# Side-chain requirements of a minibinder against cysteine dioxygenase

An arginine, able to pair with an acid through its tip and to support nonpolar groups along its stem, projects from a strand of cysteine dioxygenase from *Phycisphaera* sp. The surrounding strands and a neighbouring helix form the target surface considered here for a 76-residue minibinder. All structures and effects on binding described below are predicted by computation, and none has been measured.

Target sequence: MVPVDQIRFHPSLHAISRQQISTLFGSSELDTSDPASVARAFSMLKLDISHLKACDCFAECCYQRCEIASTDDWVLLALLWDDCATEIHDHDESECGFAVLEGILEETRYAIIKGVRVREIAKRRLLPGTAGTSNHKAIHRLATLPGQRAMSLHAYCPALDLDSMTVYQTDIS

Starting binder sequence: MKKEEKYFQDVDVDLKGKKKTYRVPFDEEPKKKKELVEAVKKVLEELGKDDLDYFFHPDGKTLDVLYEDEWIRIKL

A model of the two together, with the target as the first chain:
Amino acid sequence: MVPVDQIRFHPSLHAISRQQISTLFGSSELDTSDPASVARAFSMLKLDISHLKACDCFAECCYQRCEIASTDDWVLLALLWDDCATEIHDHDESECGFAVLEGILEETRYAIIKGVRVREIAKRRLLPGTAGTSNHKAIHRLATLPGQRAMSLHAYCPALDLDSMTVYQTDIS
Amino acid sequence: MKKEEKYFQDVDVDLKGKKKTYRVPFDEEPKKKKELVEAVKKVLEELGKDDLDYFFHPDGKTLDVLYEDEWIRIKL
């Protein structure tokens, strides 16, 4: 396993946040070939929200996304949400760890019926402080509550190519 | 039994109304999330599942696991 001591940080990421990420994600105990190891490290990561929001990398879109750290093996994204939802999607072959830092996200999980057609199987609300995993087979949609804002962190291993994700559709009668 | 120096983590599982408590031994007191996740994994292996998504609630003691297309609750 390649050491993670070559972390590339976003230039505007606060030094305290860099140190926190280096401590948990740069540890020799981190096994980037084991999604549970990445998700566990991610679940222990408690970054300061105001330091994250100070990064000037967030783009205008349905939700704003900032790559705050990466290696050749993984990428860590911070997301700001403003009354929006993702499409129903997968993460290609990547395992995902995530945490909700502020606000509430509603996650819906889906199972394939045929091709890109899916049905809902489970739904839950993720409160601030919630952290978990989404394995490489997971198909889901994330959304804020109506009129609400949120902030979350997402780690993908291997590093996710956003153009390689599949988008799915429900069969609404 | 000789002097007991082992620690245990109780794992309460509610599987569609069937409730059971598993007692997982450790050589040291399991206070960190790492050890608690390992306790849950041992329980899930006994249930015949070893690759499940889980989410920790903010209390650090409750988690939901996606088991056979349903979120089940496990308390530590």

Each mutant is made from the template, meaning the best design so far, and is compared with it. Mutations are always in the binder.

## The central strands and the helix

The first mutant changes phenylalanine 56 to threonine in the third strand and aspartate 69 to phenylalanine in a loop. Neither original residue has assignable contacts, because the starting binder cannot be placed reliably on the target. The mutant ranks lower. Its placement is also uncertain, leaving the loss unexplained.

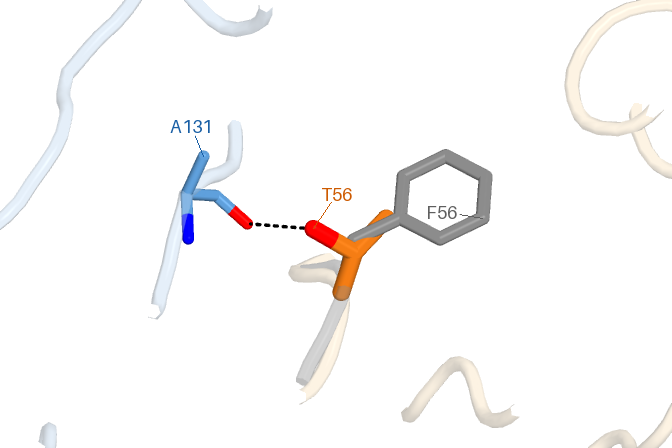
Phenylalanine 56 to threonine near target Ala131, with the old side chain in gray, the new one in orange and the target in blue. Each close-up shows one of several predicted models, with close polar atoms joined by dashes; a bond that most other predictions lack is treated as absent in the text.

Phenylalanine 55 to lysine and leucine 66 to aspartate put charges in place of hydrophobic residues on the third and fourth strands, again without known partners. Predicted affinity is lower, and no dependable binding geometry emerges to show why.

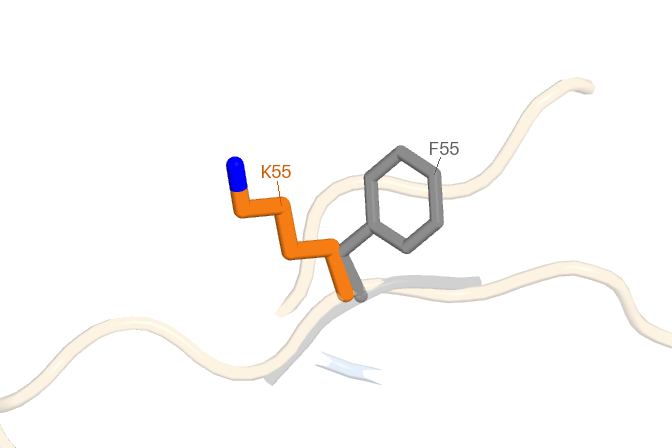
Phenylalanine 55 to lysine, with the old binder laid onto the new pose and no target residue near enough to draw.

Still on the unplaced starting design, leucine 36 to glutamine in the helix accompanies phenylalanine 55 to isoleucine. This mutant ranks higher and becomes the template. The binder now adopts a defined position, with Ile55 against target Phe98 and Leu126, while Gln36 has no consistent partner. A compact, branched side chain may suit this hydrophobic patch, although either mutation could be responsible.

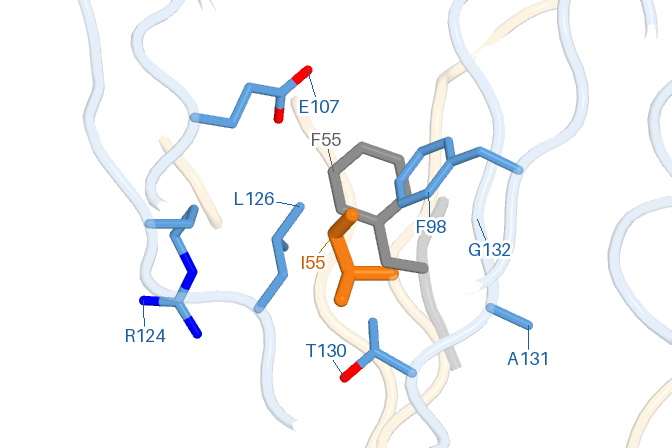
Phenylalanine 55 to isoleucine, among target residues including Phe98, Arg124 and Leu126.

## The third strand and the loop at position 69

Leucine 52 to methionine is paired with aspartate 53 to phenylalanine. Binder Leu52, in a loop, only grazes target Thr133, whereas Asp53 forms a salt bridge with target Arg109 and hydrogen bonds to Thr133 and the Asn135 backbone. The modelled interface deteriorates sharply. The binder loses its defined position, plausibly because a phenyl ring cannot replace the polar bonds of a carboxylate.

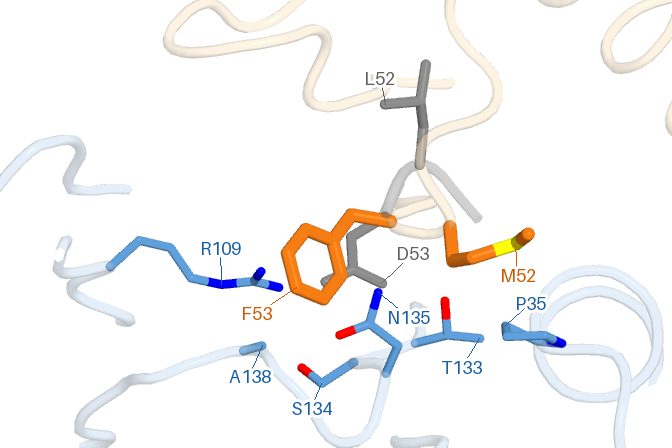
Leucine 52 to methionine and aspartate 53 to phenylalanine, near target Arg109, Thr133 and Asn135.

Aspartate 69 to glutamate lengthens a loop residue that pairs with target Arg119 and rests against Ile121. The ranking is essentially unchanged, and the template is retained. Glu69 makes the same contacts, suggesting that this salt bridge tolerates either length of acid.

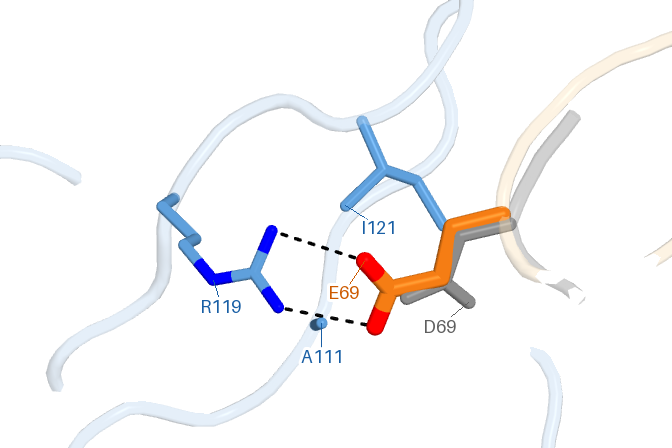
Aspartate 69 to glutamate, with target Ala111, Arg119 and Ile121.

The next mutant combines aspartate 53 to arginine with tyrosine 54 to methionine. Binder Asp53 is the partner of target Arg109. Its neighbour Tyr54 lies against target Arg40, Met44 and Gly132, hydrogen bonds to Ser43 and pairs backbone to backbone with Thr133. Predicted affinity is far lower. No reliable complex remains, and repulsion between the new arginine and target Arg109 may contribute alongside the loss of the ring.

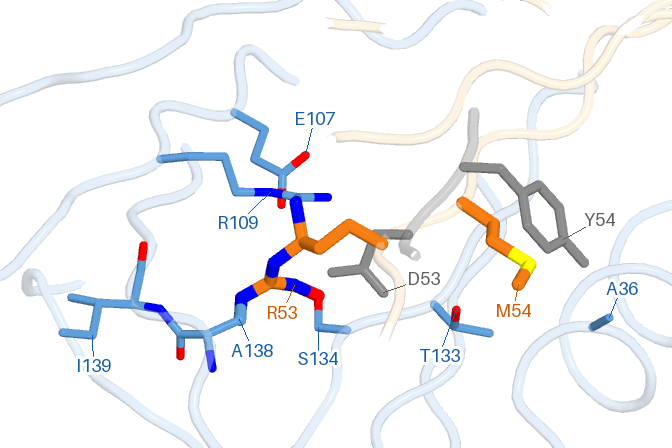
Aspartate 53 to arginine and tyrosine 54 to methionine, near target Ala36, Arg109 and Thr133.

Valine 37 to alanine shortens a helix residue touching target Met44, while tyrosine 54 to phenylalanine removes the hydroxyl from the side chain bonded to target Ser43. The mutant ranks far lower and cannot be placed with confidence. Lost helix packing, the missing hydrogen bond or both could account for this.

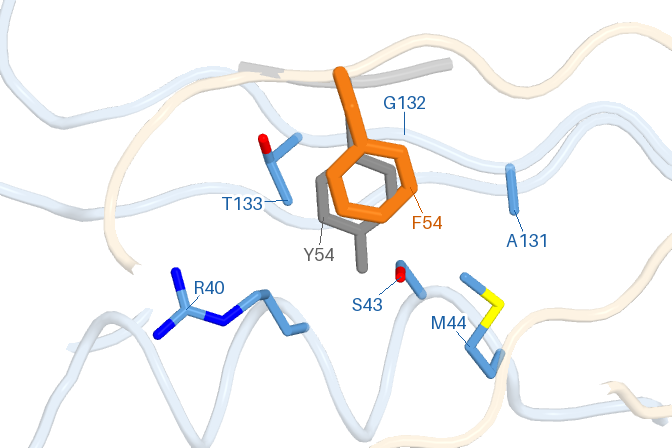
Tyrosine 54 to phenylalanine, near target Arg40, Ser43, Met44 and Thr133.

Isoleucine 55 to tyrosine alone alters the residue lying against target Phe98 and Leu126. Predicted affinity is lower, and the placement becomes uncertain. Since the designs with phenylalanine here also lack a defined position, an aromatic ring may be too bulky for this spot.

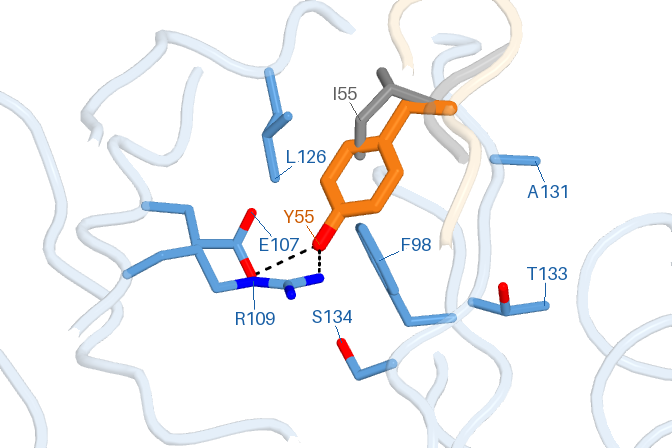
Isoleucine 55 to tyrosine, near target Phe98, Glu107, Arg109 and Leu126.

Tyrosine 54 to lysine and isoleucine 55 to valine change both the ring that spans the target's helix and strand and the contact with target Phe98 and Leu126. A large deterioration of the modelled interface follows, leaving no trustworthy pose. Lysine probably fits poorly beside target Arg40, and valine offers less hydrophobic surface, but their effects cannot be separated.

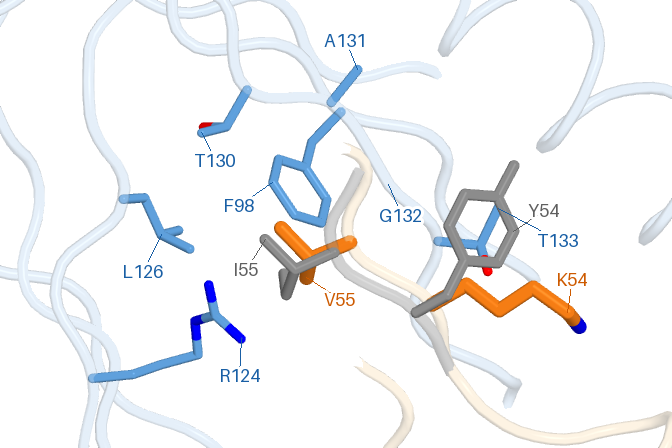
Tyrosine 54 to lysine and isoleucine 55 to valine, near target Phe98, Leu126 and Thr133.

## The helix face and its neighbouring contacts

Lysine 33 to proline replaces a binder helix residue whose positive charge lies close to that of target Lys46. The mutant ranks far higher and is adopted as the template. Pro33 nestles against target Arg40 and Met44. Binder Val37 now meets Arg40, Lys41 trades its proximity to that arginine for a salt bridge with target Asp34, and Asp53 gains a hydrogen bond to target Asn135. Binder Tyr54, meanwhile, releases target Arg40 and Ser43. Reduced repulsion and closer packing between the helices probably explain the gain.

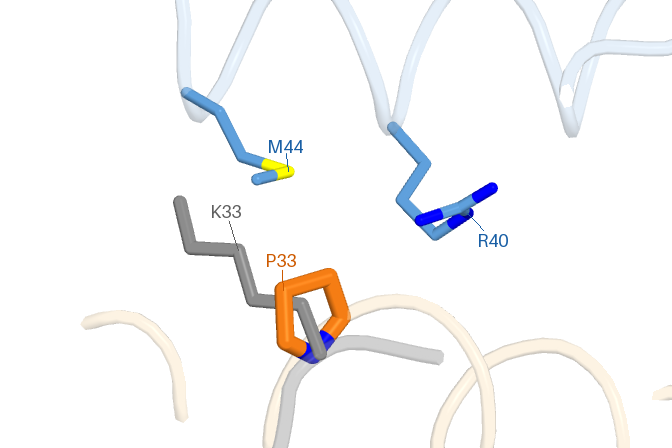
Lysine 33 to proline beside target Arg40 and Met44, with the old binder laid onto the new pose.

Proline 33 to arginine is then combined with aspartate 69 to glutamate, changing the contacts with target Arg40 and Met44 and with Arg119 and Ile121, respectively. Predicted affinity is lower. The binder shifts and Arg33 finds no stable partner, while Glu69 preserves the loop's contacts. Because the glutamate was neutral earlier, the likelier cause is the return of a long cation to a positively charged region.

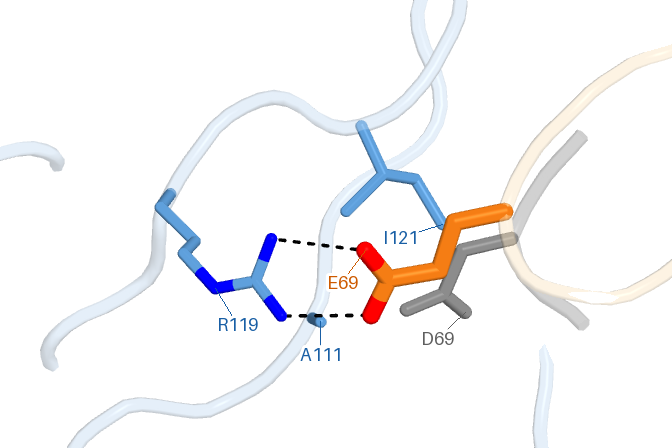
Aspartate 69 to glutamate, beside target Ala111, Arg119 and Ile121.

Lysine 41 to tyrosine and aspartate 53 to serine replace the salt-bridge partners of target Asp34 and Arg109. This mutant ranks far lower and has no well-defined position. Neither neutral side chain can form an ion pair, so the helix and the strand may both lose their anchors.

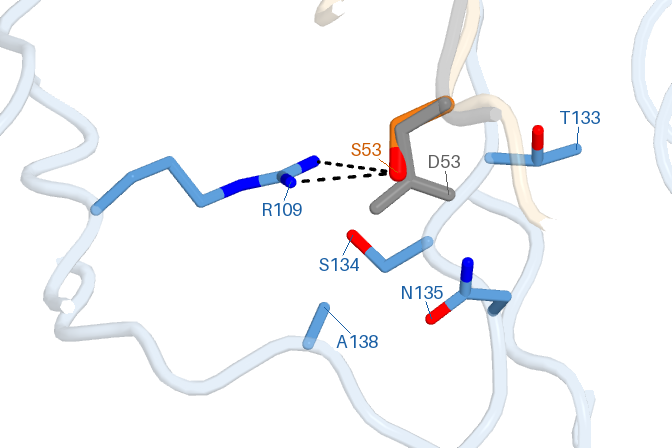
Aspartate 53 to serine, near target Arg109, Thr133 and Asn135.

Valine 37 to tryptophan enlarges a contact with target Arg40. It comes with phenylalanine 56 to tyrosine, at a residue that touches target Ala39 and Ala131 and pairs with the latter's backbone. The modelled interface deteriorates markedly. Tyr56 keeps its hold on Ala131 but exchanges Ala39 for Arg40, Trp37 only brushes Arg40, and binder Pro33 loses its packing. The large indole may wedge the helices apart, though the added hydroxyl could also matter.

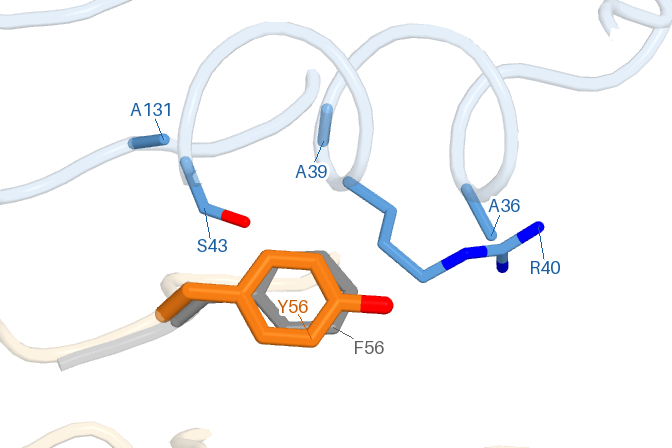
Phenylalanine 56 to tyrosine, near target Ala39, Arg40, Ser43 and Ala131.

Lysine 2 to glutamate affects a loop residue with no lasting target contact, and aspartate 69 to asparagine neutralises the partner of target Arg119. Together they give a lower predicted affinity. Asn69 still touches target Ile121 but forms no salt bridge, which suggests that the charge matters, although an indirect effect of Glu2 remains possible.

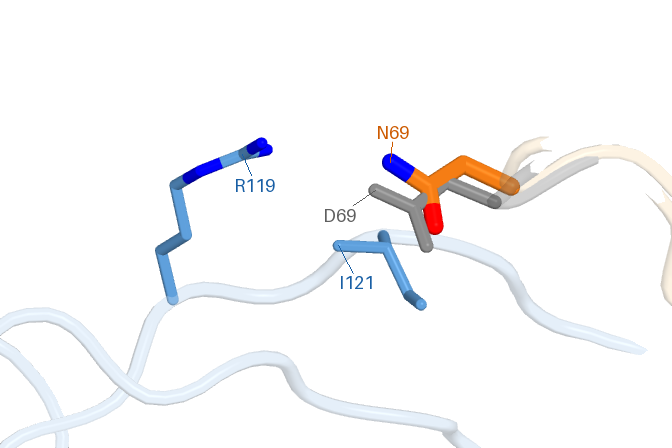
Aspartate 69 to asparagine, with target Arg119 and Ile121.

Valine 37 to glutamine and tyrosine 54 to asparagine introduce amides where the valine meets target Arg40 and the tyrosine now meets target Ala36 and Thr133. The result ranks far below the template. Asn54 retains the backbone hydrogen bonds without the packing, and Gln37 merely skims target Met44. Binder Ile55 gains target Thr130, but Pro33 and Lys41 lose their partners. Backbone pairing alone appears insufficient to keep the helix seated.

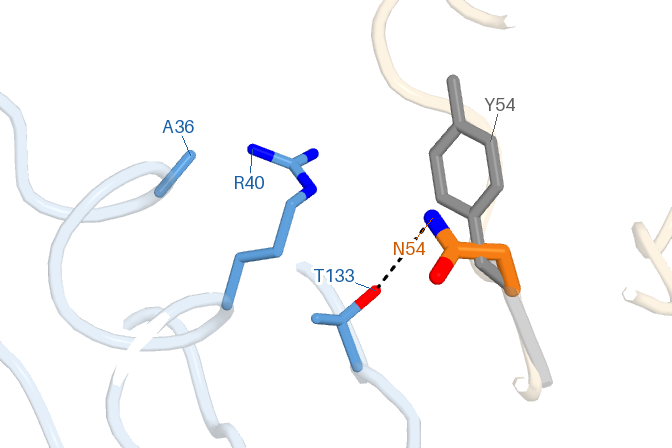
Tyrosine 54 to asparagine, with target Ala36, Arg40 and Thr133.

## The entry to the third strand

Leucine 52 to glycine removes a loop side chain in light contact with target Thr133 and Asn135, while aspartate 69 to glutamate extends the partner of target Arg119. The modelled interface improves, and both mutations pass into the template. Their own contacts are unchanged. Elsewhere, binder Pro33 gains target Ala41, Phe56 gains target Ser43, and Asp51 escapes the like charge of target Glu95, although Trp71 leaves target Arg109. Given the earlier neutrality of the glutamate, glycine may help by letting the loop relax, but it is not tested alone.

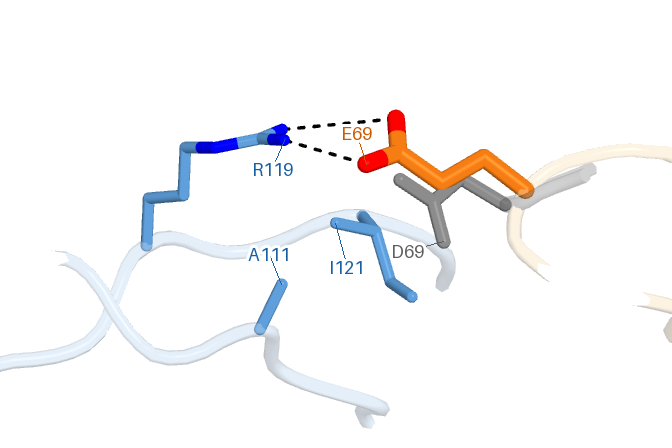
Aspartate 69 to glutamate, shown with target Ala111, Arg119 and Ile121.

Aspartate 53 to lysine reverses the charge of the residue held among target Arg109, Thr133, Ser134 and Asn135. Predicted affinity is much lower. Lys53 still lies against Arg109, but the salt bridge and hydrogen bonds are gone. This single mutation supports the inference that the site needs a carboxylate, consistent with the mutants carrying phenylalanine, arginine or serine here.

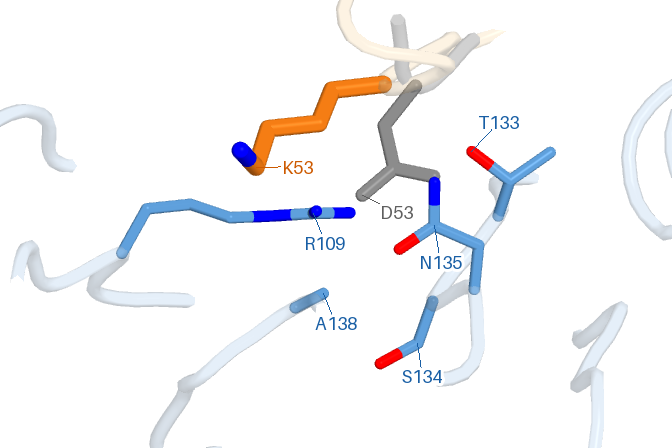
Aspartate 53 to lysine, near target Arg109, Thr133, Ser134 and Asn135.

Tyrosine 54 to leucine replaces the ring touching target Ala36 and Thr133, and leucine 76 to isoleucine alters the binder's terminal residue, which just reaches target Arg40. The mutant ranks lower. Leu54 keeps only the backbone bonds, and Ile76 has no persistent contact. Binder Ile55 picks up target Phe98, but Lys32, Pro33 and Val37 lose target Glu29, Ala41 and Ala36, respectively. The tyrosine may therefore help to position the helix as well as the strand.

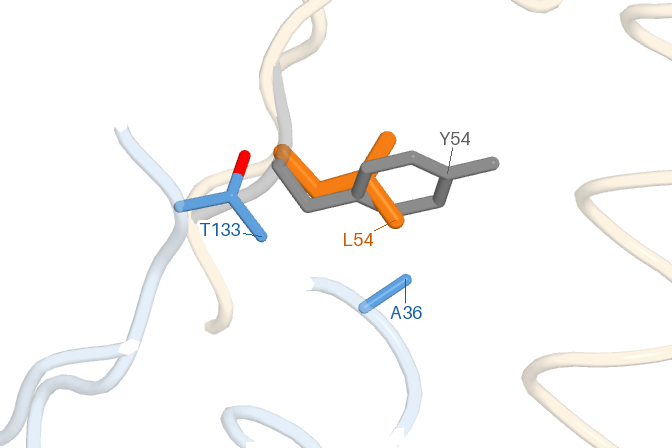
Tyrosine 54 to leucine, with target Ala36 and Thr133.

## The interface as a whole

The best design is the template carrying lysine 33 to proline, leucine 36 to glutamine, leucine 52 to glycine, phenylalanine 55 to isoleucine and aspartate 69 to glutamate. It ranks far higher than the starting binder, and its interface is predicted with confidence.

Final binder sequence: MKKEEKYFQDVDVDLKGKKKTYRVPFDEEPKKPKEQVEAVKKVLEELGKDDGDYIFHPDGKTLDVLYEEEWIRIKL

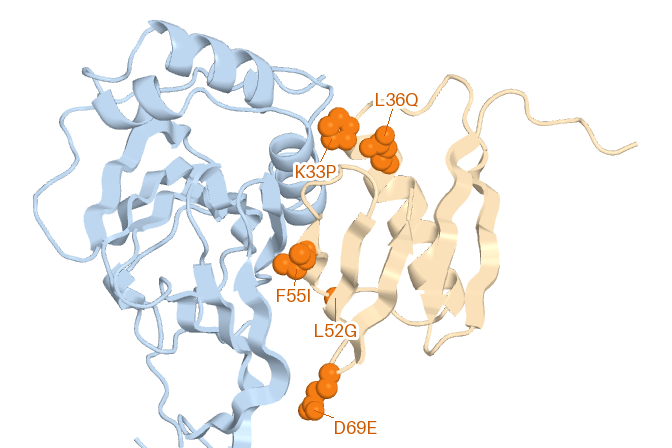
The final complex, with the target in pale blue, the binder in pale orange and side chains that differ from the start as orange spheres.

The predictions favor a binder strand that pairs with the backbone of target Ala131 and Thr133. On it, an aspartate at 53 engages target Arg109, Thr133 and Asn135, a tyrosine at 54 covers target Ala36, and a phenylalanine at 56 reaches target Ala39, Arg40 and Ser43. The evidence for both rings comes from combined mutations. Isoleucine is preferred to tyrosine at 55, although it is not among the final contacts, and glycine suits the loop at 52.

On the binder helix, the models favor compact nonpolar residues around target Arg40, namely proline at 33 and valine at 37, with Gln36 supplying a hydrogen bond to that arginine. Complementary charges complete the interface: binder Lys41 meets target Asp34, and either acid at 69 meets target Arg119. Binder Asp51 and Asp64 also pair with target Lys137 and Arg124, though neither is tested by mutation. The changes to avoid, by these predictions, are a positive charge at 33 or 53, loss of the acid at 53 or 69, replacement of Tyr54, and bulky rings at 37 or 55.